Substitutions in a minibinder against Cse3

The target was the CRISPR-associated protein Cse3 from Gammaproteobacteria.

Target sequence: MYLSRVRFLPTSSARAALLKIQQQGSYASHQLLWRLFTDQSERNFLFREEQSKGFNGPKGLPEFLVLSEIEPICQEQLFQIESKLFKPQLSSGDRLGFRLRANPTIALKSKVPDQKRGGRHDVLMHAKTQAKLDGEKNPAAIQQRMERAAIDWLTAPARLERLGIDFDIEPNFCGYSQQRTYKKTERQPISYSSVDYEGILTIRDPEIFLSQLTAGIGRAKSFGCGLMLIRRV

Starting binder sequence: QLEAFFDFLDRLEREEFFQNSNPIPDDLPLNGKTAQEQVDEFARENGIDLAELLRRHGAPARDSADSRFFLSRIRDRYRRARR

Backbone model:
């Protein structure tokens, strides 16, 4: 596995690519990052868009972190690329700092009698809808219910077991964004939600955890979700 | 002064998640210093009392990992309040 940092060069090709990302969203970023790999099978990677500043700072140029099985190919007209081998040696009980951008979804039973499955629903939008159905009208209280639902999604006991981790300290909810992106095969824009988490995790099962890191956590991987960043504490 | 410190933390953390992503053994000190050494040095040079900052926001300073996590929460509260 390779972890790569991908930055735009000051070229006309890079400026054109940046404009496309601004107009079309995260799926355009995914297609652009395909250029890092020559084989169609090598285009199975995770990525995360980073900004130069926080929420209220000037919008900086995007940079990407990319997790891939194959080392990215140099793209001298578009990107400056820094790659390192990603081979963490993990043990049970290790504490790691983490960041995750995820698309939290739940499966709900269909309310239609003859429909066998209900579908996948955005956890935060489901919580918002339930709060309104319960008669809550205070926007701050609705927001708190949405944030609680997002944290509960990540910290659910079944998910922790599937990930091979524990939390000694509850993760931080860093933000929620409703995203739009454009895919040429779709006539309408694709809407999805992203939640940014951060905190400290403890490894329960290092083999399970490493497998889940490389597979990606949750949905919307083609839109820049599911890459969990880890660091030594 | 706090905004400059939080901008520094953002840059440091972004670098940590790239450089120190192999927690053992392949990760190296950033520029020959640990992340905690850089945090302490920046705070000292800019007159920021980290222990007091953590204490004012109800965060115990148990170890460096907990301190960094609580500093991230304080940063988020500070930036939300200035919107």
């Amino acid at each position: 596995m390779y972890l790569s940092r991908v930055r735009f060069l000051p070229t006309s090709s890079a400026r054109a690519a940046l404009l496309k990302i601004q107009q079309q969203g995260s799926y355009a970023s995914h297609q652009l990052l395909w250029r890092l790999f020559t084989d169609q099978s090598e285009r199975n990677f995770l990525f995360r868009e980073e900004q130069s500043k926080g929420f209220n700072g000037p919008k900086g140029l995007p940079e990407f972190l990319v997790l891939s099985e194959i080392e990215p190919i140099c793209q001298e007209q578009l990107f400056q690329i820094e790659s390192k081998l990603f081979k963490p040696q993990l043990s049970s009980g290790d504490r790691l700092g983490f960041r995750l951008r995820a698309n939290p979804t739940i499966a709900l039973k269909s309310k239609v009698p003859d429909q066998k499955r209900g579908g996948r629903h955005d956890v935060l939008m489901h919580a918002k809808t339930q709060a309104k159905l319960d008669g809550e009208k205070n926007p701050a209280a609705i927001q708190q219910r949405m944030e609680r639902a997002a944290i509960d999604w990540l910290t659910a006991p079944a998910r922790l077991e599937r990930l091979g981790i524990d939390f000694d300290i509850e993760p931080n909810f860093c933000g929620y964004s409703q995203q739009r992106t454009y895919k040429k095969t779709e006539r309408q824009p694709i809407s999805y939600s992203s939640v940014d988490y951060e905190g400290i995790l403890t490894i329960r099962d290092p083999e399970i955890f490493l497998s889940q890191l490389t597979a990606g956590i949750g949905r919307a991987k083609s839109f820049g979700c599911g890459l969990m960043l880890i660091r030594r504490v | 002064q706090l905004e400059a410190f939080f901008d520094f933390l953002d840059r440091l953390e972004r670098e940590e998640f790239f450089q120190n992503s192999n927690p053992i053994p392949d990760d190296l000190p950033l520029n020959g210093k640990t992340a905690q050494e850089q945090v302490d040095e920046f705070a000292r040079e800019n007159g920021i009392d980290l222990a007091e900052l953590l204490r004012r926001h109800g965060a115990p300073a148990r170890d460096s990992a907990d301190s960094r996590f609580f500093l991230s929460r304080i940063r988020d509260r500070y930036r939300r309040a200035r919107r």

All structures and binding effects described here were computed, not measured.

The first mutant, F18W, enlarged a binder ring that lay against target Leu3, Ser4, Arg5, Glu82 and Lys84. In the computational screen, it was predicted to leave binding about the same, so the starting sequence remained the working design. Tryptophan kept these neighbours and also reached target Leu65, while binder Ser21 lost contact with target Phe86. The site apparently had room for a larger aromatic group.

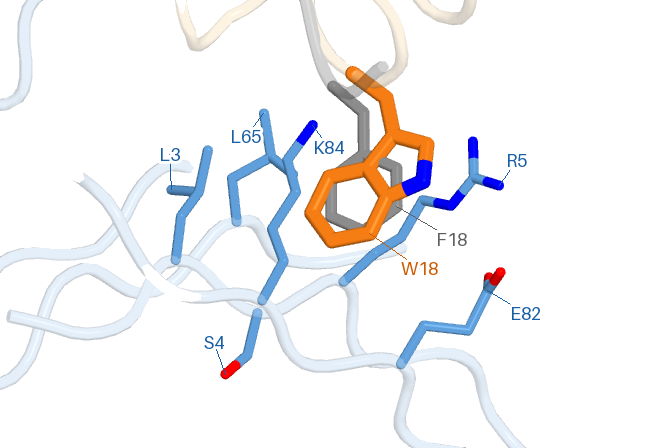
F18W beside target Leu3, Ser4, Arg5, Leu65, Glu82 and Lys84, with the old side chain gray, the new one orange and target residues blue. Dashes in these pictures mark polar contacts in a single prediction; the text goes by what most predictions agree on, which may be fewer bonds.

D10S+F17Y changed binder Asp10, which had no stable target contact, and Phe17, which rested on target Gly97, Phe98, Arg99, Leu229, Ile230 and Arg231. The predicted change in binding was negligible. Tyr17 preserved the packing and added hydrogen bonds to target Arg231 and the Phe98 backbone, which may only have repaid the cost of removing water from its hydroxyl.

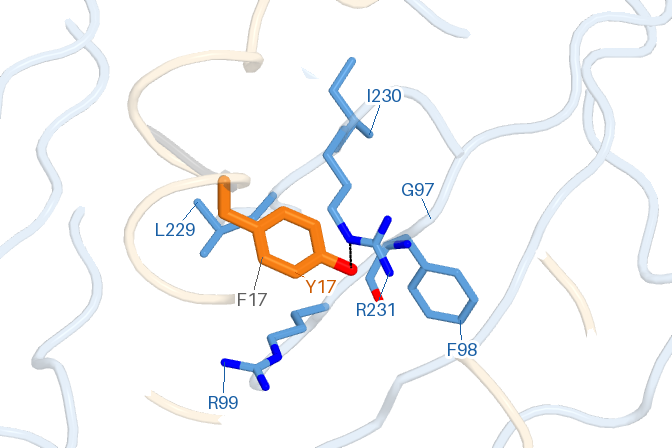
F17Y beside target Gly97, Phe98, Arg99, Leu229, Ile230 and Arg231.

R73S shortened a binder arginine in helix 4 that leaned on target Asn172. Were the binder to take it on, little change in binding would be expected. Serine only grazed Asn172, suggesting that the long side chain contributed little.

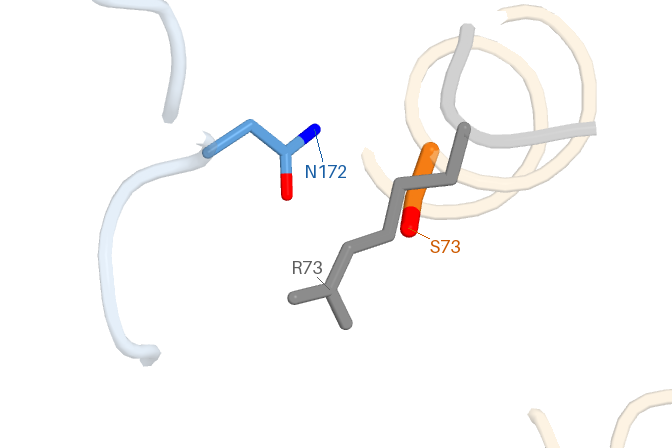
R73S beside target Asn172.

L30E replaced a binder loop leucine that made no lasting contact with the target. It was predicted to strengthen binding and entered the working design. Glu30 had no regular partner on the target either, so the contacts did not explain the gain.

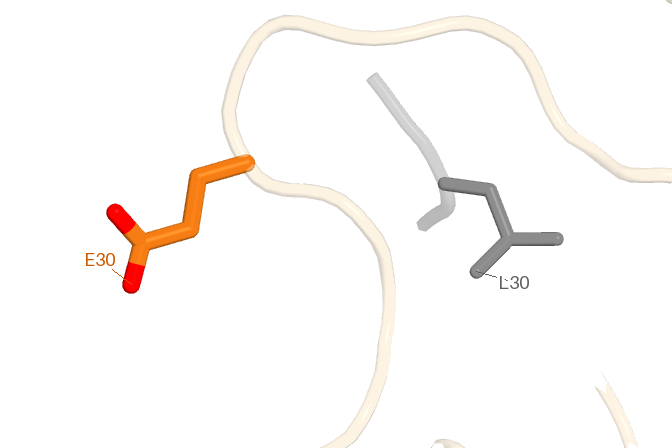
L30E, with the old binder laid onto the new pose and no target residue close enough to draw.

F17D+F18R+D66Y replaced the binder's adjacent interface rings in helix 1, along with Asp66, which formed a salt bridge with target Arg95. The computed effect was a large decrease in binding, and the mutant was set aside. It could not be placed reliably on the target. Putting charges where both rings had packed was a plausible cause, although the substitutions were not separated.

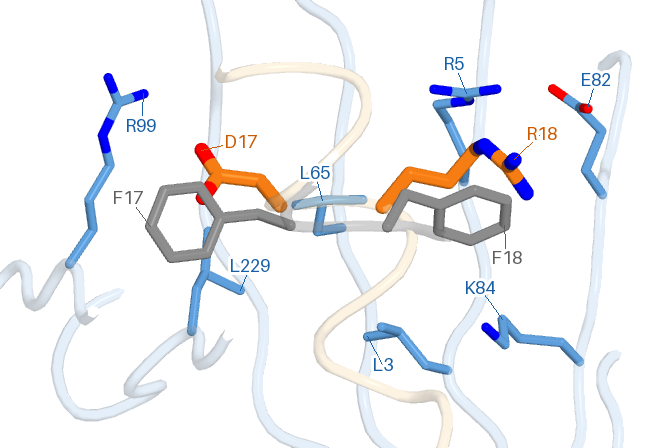
F17D+F18R laid onto the earlier pose, beside target Leu3, Arg5, Leu65, Glu82, Lys84, Arg99 and Leu229.

F17A removed only the binder ring that spanned the target strands carrying Gly97 to Arg99 and Leu229 to Arg231. Were it adopted, a large loss of binding would be expected. Alanine reached only target Leu229, and the backbone of binder Phe18 lost its hydrogen bond to target Lys84. The ring thus seemed both to cover this surface and to steady its neighbour.

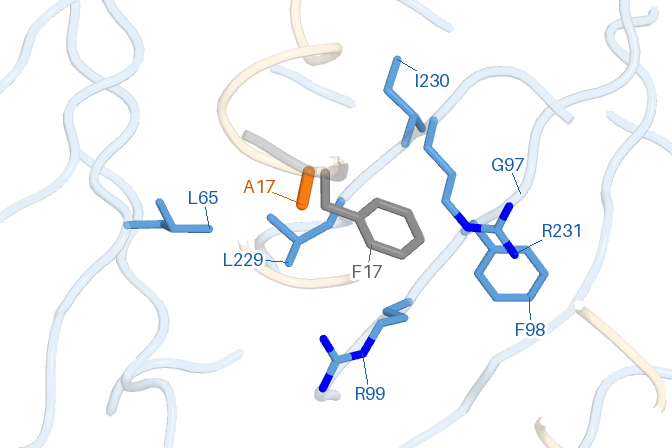
F17A beside target Leu65, Gly97, Phe98, Arg99, Leu229, Ile230 and Arg231.

F18I+N22Y+P25I altered binder Phe18 and the following loop. There, Asn22 hydrogen-bonded to the backbone of target Leu85 and Lys87, while binder Pro25 had no consistent contact. The screen predicted much weaker binding and gave no dependable bound arrangement. Branched isoleucine may have fitted the ring's site poorly, or tyrosine may have been too long to reproduce the asparagine's bonds.

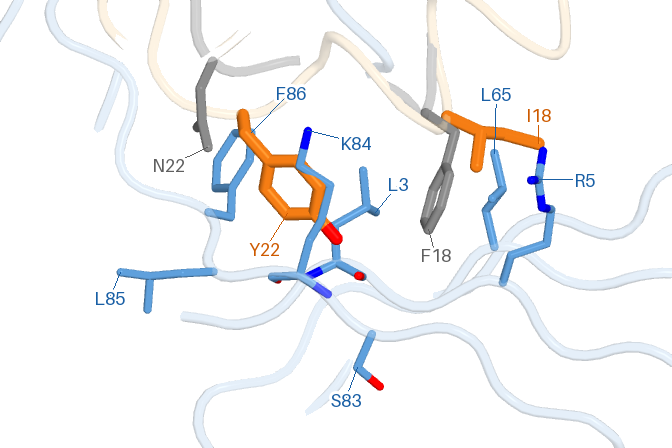
F18I+N22Y laid onto the earlier pose, beside target Leu3, Arg5, Leu65, Ser83, Lys84, Leu85 and Phe86.

F17Q+P25Y exchanged the binder's strand-spanning Phe17 and its unengaged Pro25. The predicted change was a steep fall in binding. Gln17 still met target Arg99, Leu229 and Arg231 but lost Gly97, Phe98 and Ile230, and binder Tyr25 merely brushed target Leu85. Together with F17A, this suggested that position 17 needed a broad, flat side chain, though a cost from Tyr25 could not be excluded.

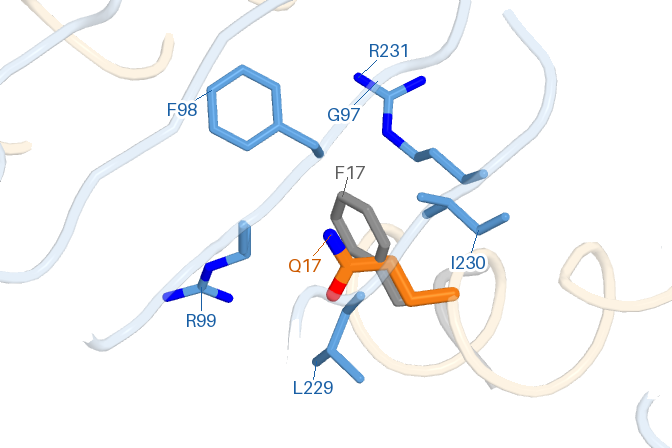
F17Q beside target Gly97, Phe98, Arg99, Leu229, Ile230 and Arg231.

F69S changed a binder ring in helix 4 that sat on target Ile169, Asn172, Gly199 and Ile200. If the binder carried it, the modelled result would be a severe loss of binding. The position of the mutant was too uncertain to assign contacts. A small polar side chain probably left the two target isoleucines without a hydrophobic partner.

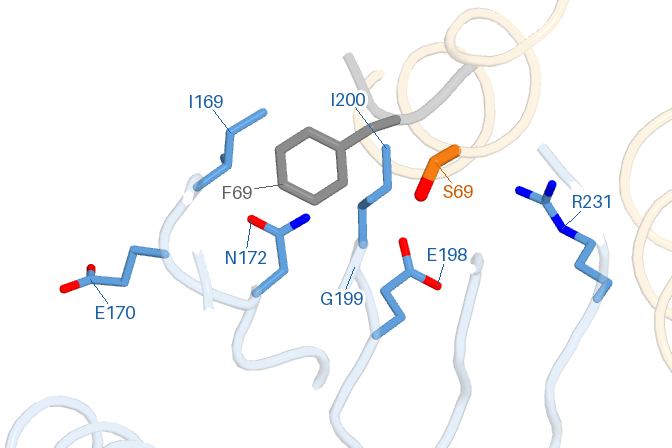
F69S beside target Ile169, Glu170, Asn172, Glu198, Gly199, Ile200 and Arg231.

F18D+S72H replaced binder Phe18, whose neighbours included target Leu3, Leu65 and Glu82, and binder Ser72, which hydrogen-bonded to target Glu198. The pair was predicted to weaken binding greatly, and no trustworthy complex emerged. Aspartate would have traded ring packing for a negative charge near Glu82, and histidine may have been too bulky at position 72. Either could have contributed.

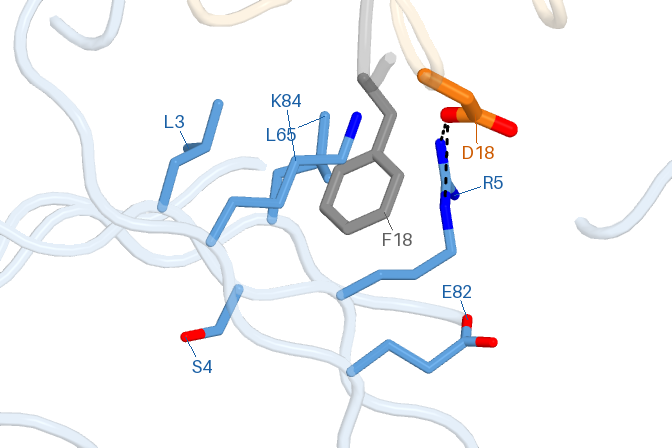
F18D beside target Leu3, Ser4, Arg5, Leu65, Glu82 and Lys84.

I24Q changed a binder loop residue that only skimmed target Gln89 and Arg232. The computed change in binding was essentially none, and isoleucine was retained. Gln24 lay against target Gln89, hydrogen-bonded to the Lys87 backbone and bonded through its own backbone to Arg232. These polar contacts perhaps offered little advantage over contacts with water.

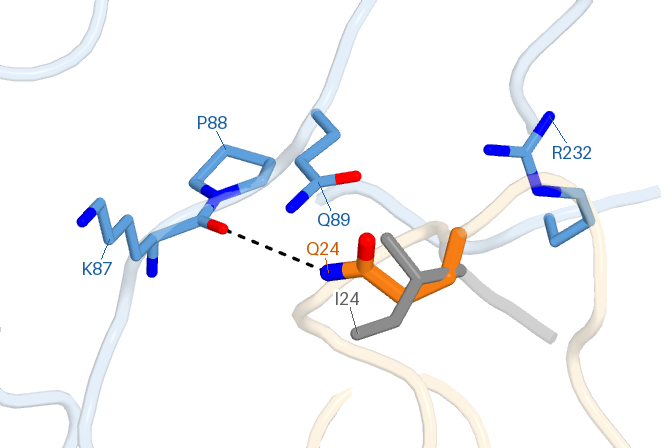
I24Q beside target Lys87, Pro88, Gln89 and Arg232.

R14Q+P23A+F69L involved three parts of the binder. Arg14 hydrogen-bonded to the backbone of target Gln51, Pro23 rested on target Pro88, Leu96 and Arg232, and Phe69 covered the patch around target Ile169 and Ile200. With all three substitutions in place, an improvement in binding was predicted, and they joined the working design.

Gln14 kept the Gln51 bond and also engaged target Lys53 through packing and a backbone hydrogen bond, while binder Asp10 and Arg11 gained contact with the same lysine. Ala23 lost the proline's packing but kept its backbone bond to target Arg232, and Leu69 retained the phenylalanine's partners. Removing a positive charge near Lys53 may have let helix 1 settle closer, but no substitution could be credited alone. Set beside F69S, the result suggested that position 69 needed hydrophobic bulk but not necessarily a ring.

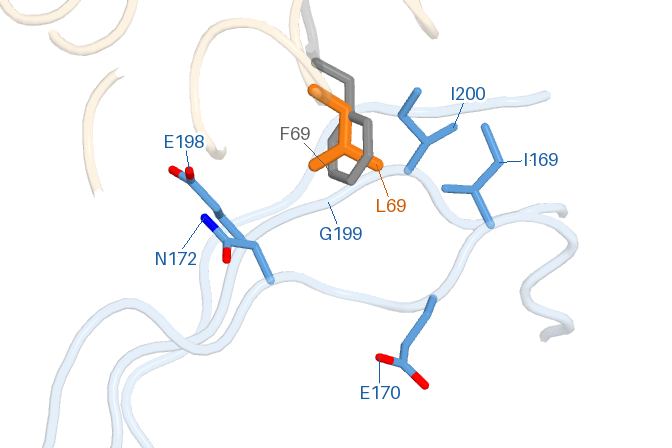
F69L beside target Ile169, Glu170, Asn172, Glu198, Gly199 and Ile200.

Q14S+F18M+I24D altered binder Gln14, bonded to target Gln51 and Lys53, binder Phe18, seated by target Leu65 and Lys84, and the lightly engaged binder Ile24. The screen predicted weaker binding. Ser14 bonded to target Arg5 instead, Met18 lost both the Leu65 contact and the backbone bond to Lys84, and Asp24 found no stable partner. A looser hold by helix 1 was a likely cause, although the share of each substitution was unknown.

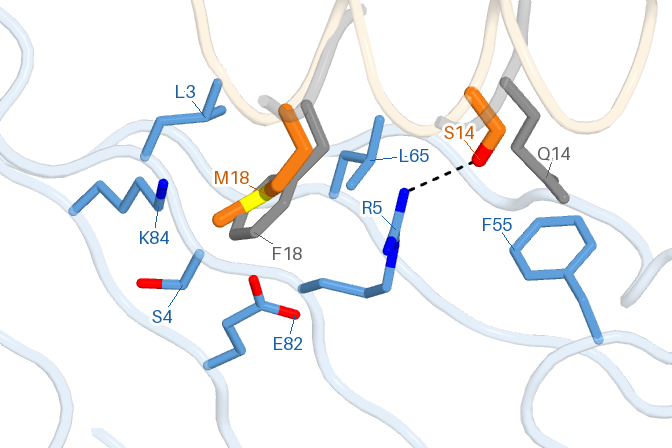
Q14S+F18M beside target Leu3, Ser4, Arg5, Phe55, Leu65, Glu82 and Lys84.

A23Q lengthened a binder loop residue whose backbone hydrogen-bonded to target Arg232. The predicted effect on binding was close to none, so alanine stayed. Glutamine lay along target Leu96, Arg231 and Arg232 and bonded to the Arg232 backbone, while binder Phe18 lost touch with target Leu65. As at position 24, extra loop contacts seemed to bring no net benefit.

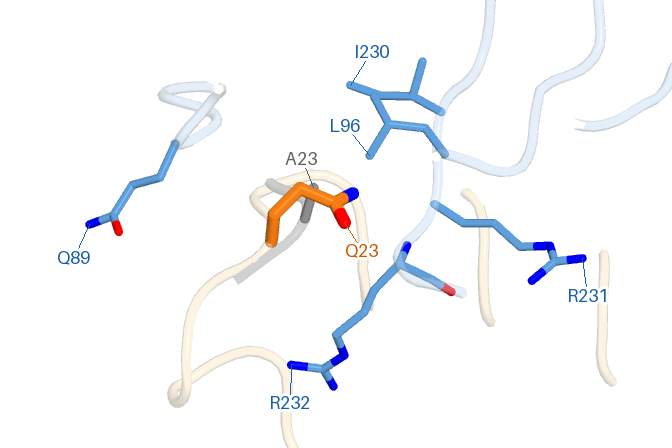
A23Q beside target Gln89, Leu96, Ile230, Arg231 and Arg232.

E16K+N22I+R75L replaced binder Glu16, which lay against target Arg231, binder Asn22, which bonded to the target backbone at Leu85, Lys87 and Gln89, and binder Arg75, which paired with target Glu198. Were the binder to acquire these, a large loss of binding would be expected. No reliable placement was found. Possible causes included repulsion between the new lysine and Arg231, the lack of side-chain hydrogen bonds from isoleucine, and the missing salt bridge to Glu198.

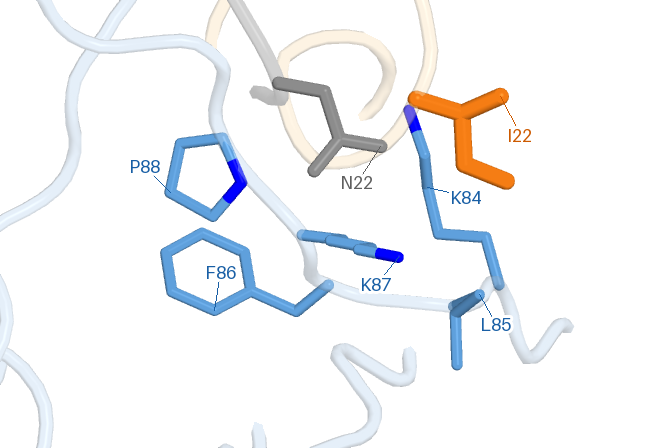
N22I laid onto the earlier pose, beside target Lys84, Leu85, Phe86, Lys87 and Pro88.

R73A truncated a binder arginine that touched target Asn172 and hydrogen-bonded to the Glu170 backbone. It was predicted to leave binding roughly unchanged and was not kept. Alanine lost the bond and scarcely reached Asn172. In agreement with R73S, the arginine appeared dispensable.

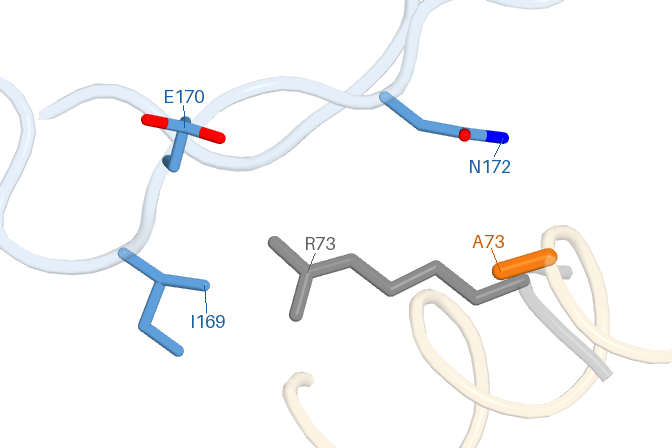
R73A beside target Ile169, Glu170 and Asn172.

E15P changed a binder glutamate in helix 1 that formed a salt bridge with target Arg5 and lay against target Phe55. The computed change was a sharp decrease in binding, with no well-defined complex. Proline lacks both the charge and the backbone amide hydrogen, so it probably distorted the helix carrying Phe17 and Phe18 as well as removing the salt bridge.

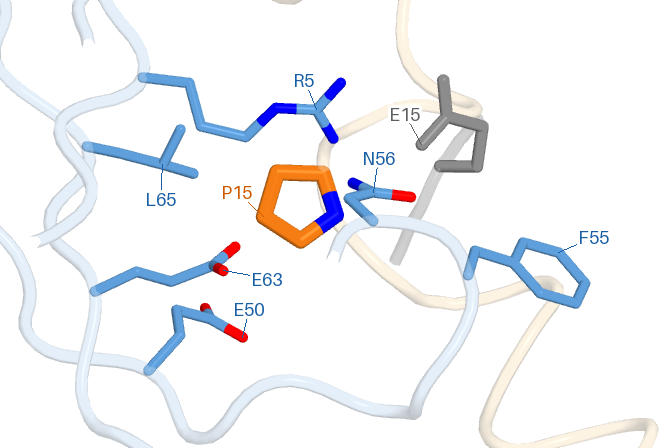
E15P laid onto the earlier pose, beside target Arg5, Glu50, Phe55, Asn56, Glu63 and Leu65.

F18W+D66E enlarged binder Phe18, in its site by target Leu3, Leu65 and Lys84, and lengthened binder Asp66, which paired with target Arg95 and touched Ile169. With both adopted, binding was expected to improve, and the mutant became the working design. Trp18 kept the phenylalanine's contacts, Glu66 kept Ile169 but lost the salt bridge, and binder Leu69 gained contact with target Glu198. Because F18W alone had been neutral in the starting binder, the gain may have depended on Glu66 or on the intervening substitutions. The contacts did not settle this.

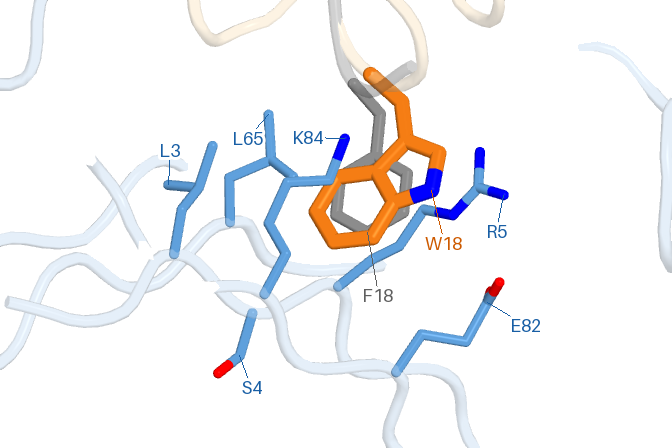
F18W beside target Leu3, Ser4, Arg5, Leu65, Glu82 and Lys84.

The best design overall carried R14Q+F18W+P23A+L30E+D66E+F69L. It was predicted to bind far better than the starting binder, and its interface was modelled with confidence.

Final binder sequence: QLEAFFDFLDRLEQEEFWQNSNAIPDDLPENGKTAQEQVDEFARENGIDLAELLRRHGAPARDSAESRLFLSRIRDRYRRARR

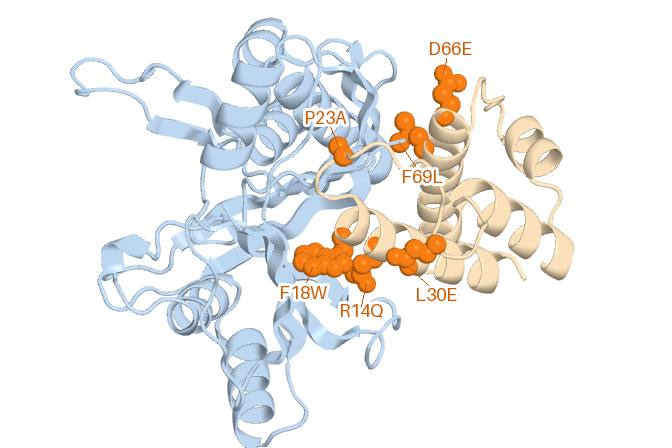
The whole final complex, with the target pale blue, the binder pale orange and the side chains that differ from the start shown as orange spheres.

Taken together, the predictions favored a binder with three hydrophobic anchors. Position 17 called for an aromatic ring, phenylalanine or tyrosine, across the target strands bearing Phe98 and Ile230. Position 18 suited tryptophan or phenylalanine beside target Leu3, Leu65 and Lys84, and position 69 suited leucine or phenylalanine over target Ile169 and Ile200. Around these, the best predicted designs placed glutamine at position 14 against target Gln51 and Lys53, glutamate at 15 opposite target Arg5, and asparagine at 22 along the target backbone at Leu85 and Lys87. Support for these polar residues was less direct, since it came from combined mutants or a proline substitution.

Binder positions 23, 24 and 73 tolerated change, and added hydrogen bonds did not by themselves ensure a predicted gain. The predictions argued against small or nonaromatic polar side chains at the anchors and against proline within helix 1, and they disfavored every mutant that gave up the ring at position 17 or 18.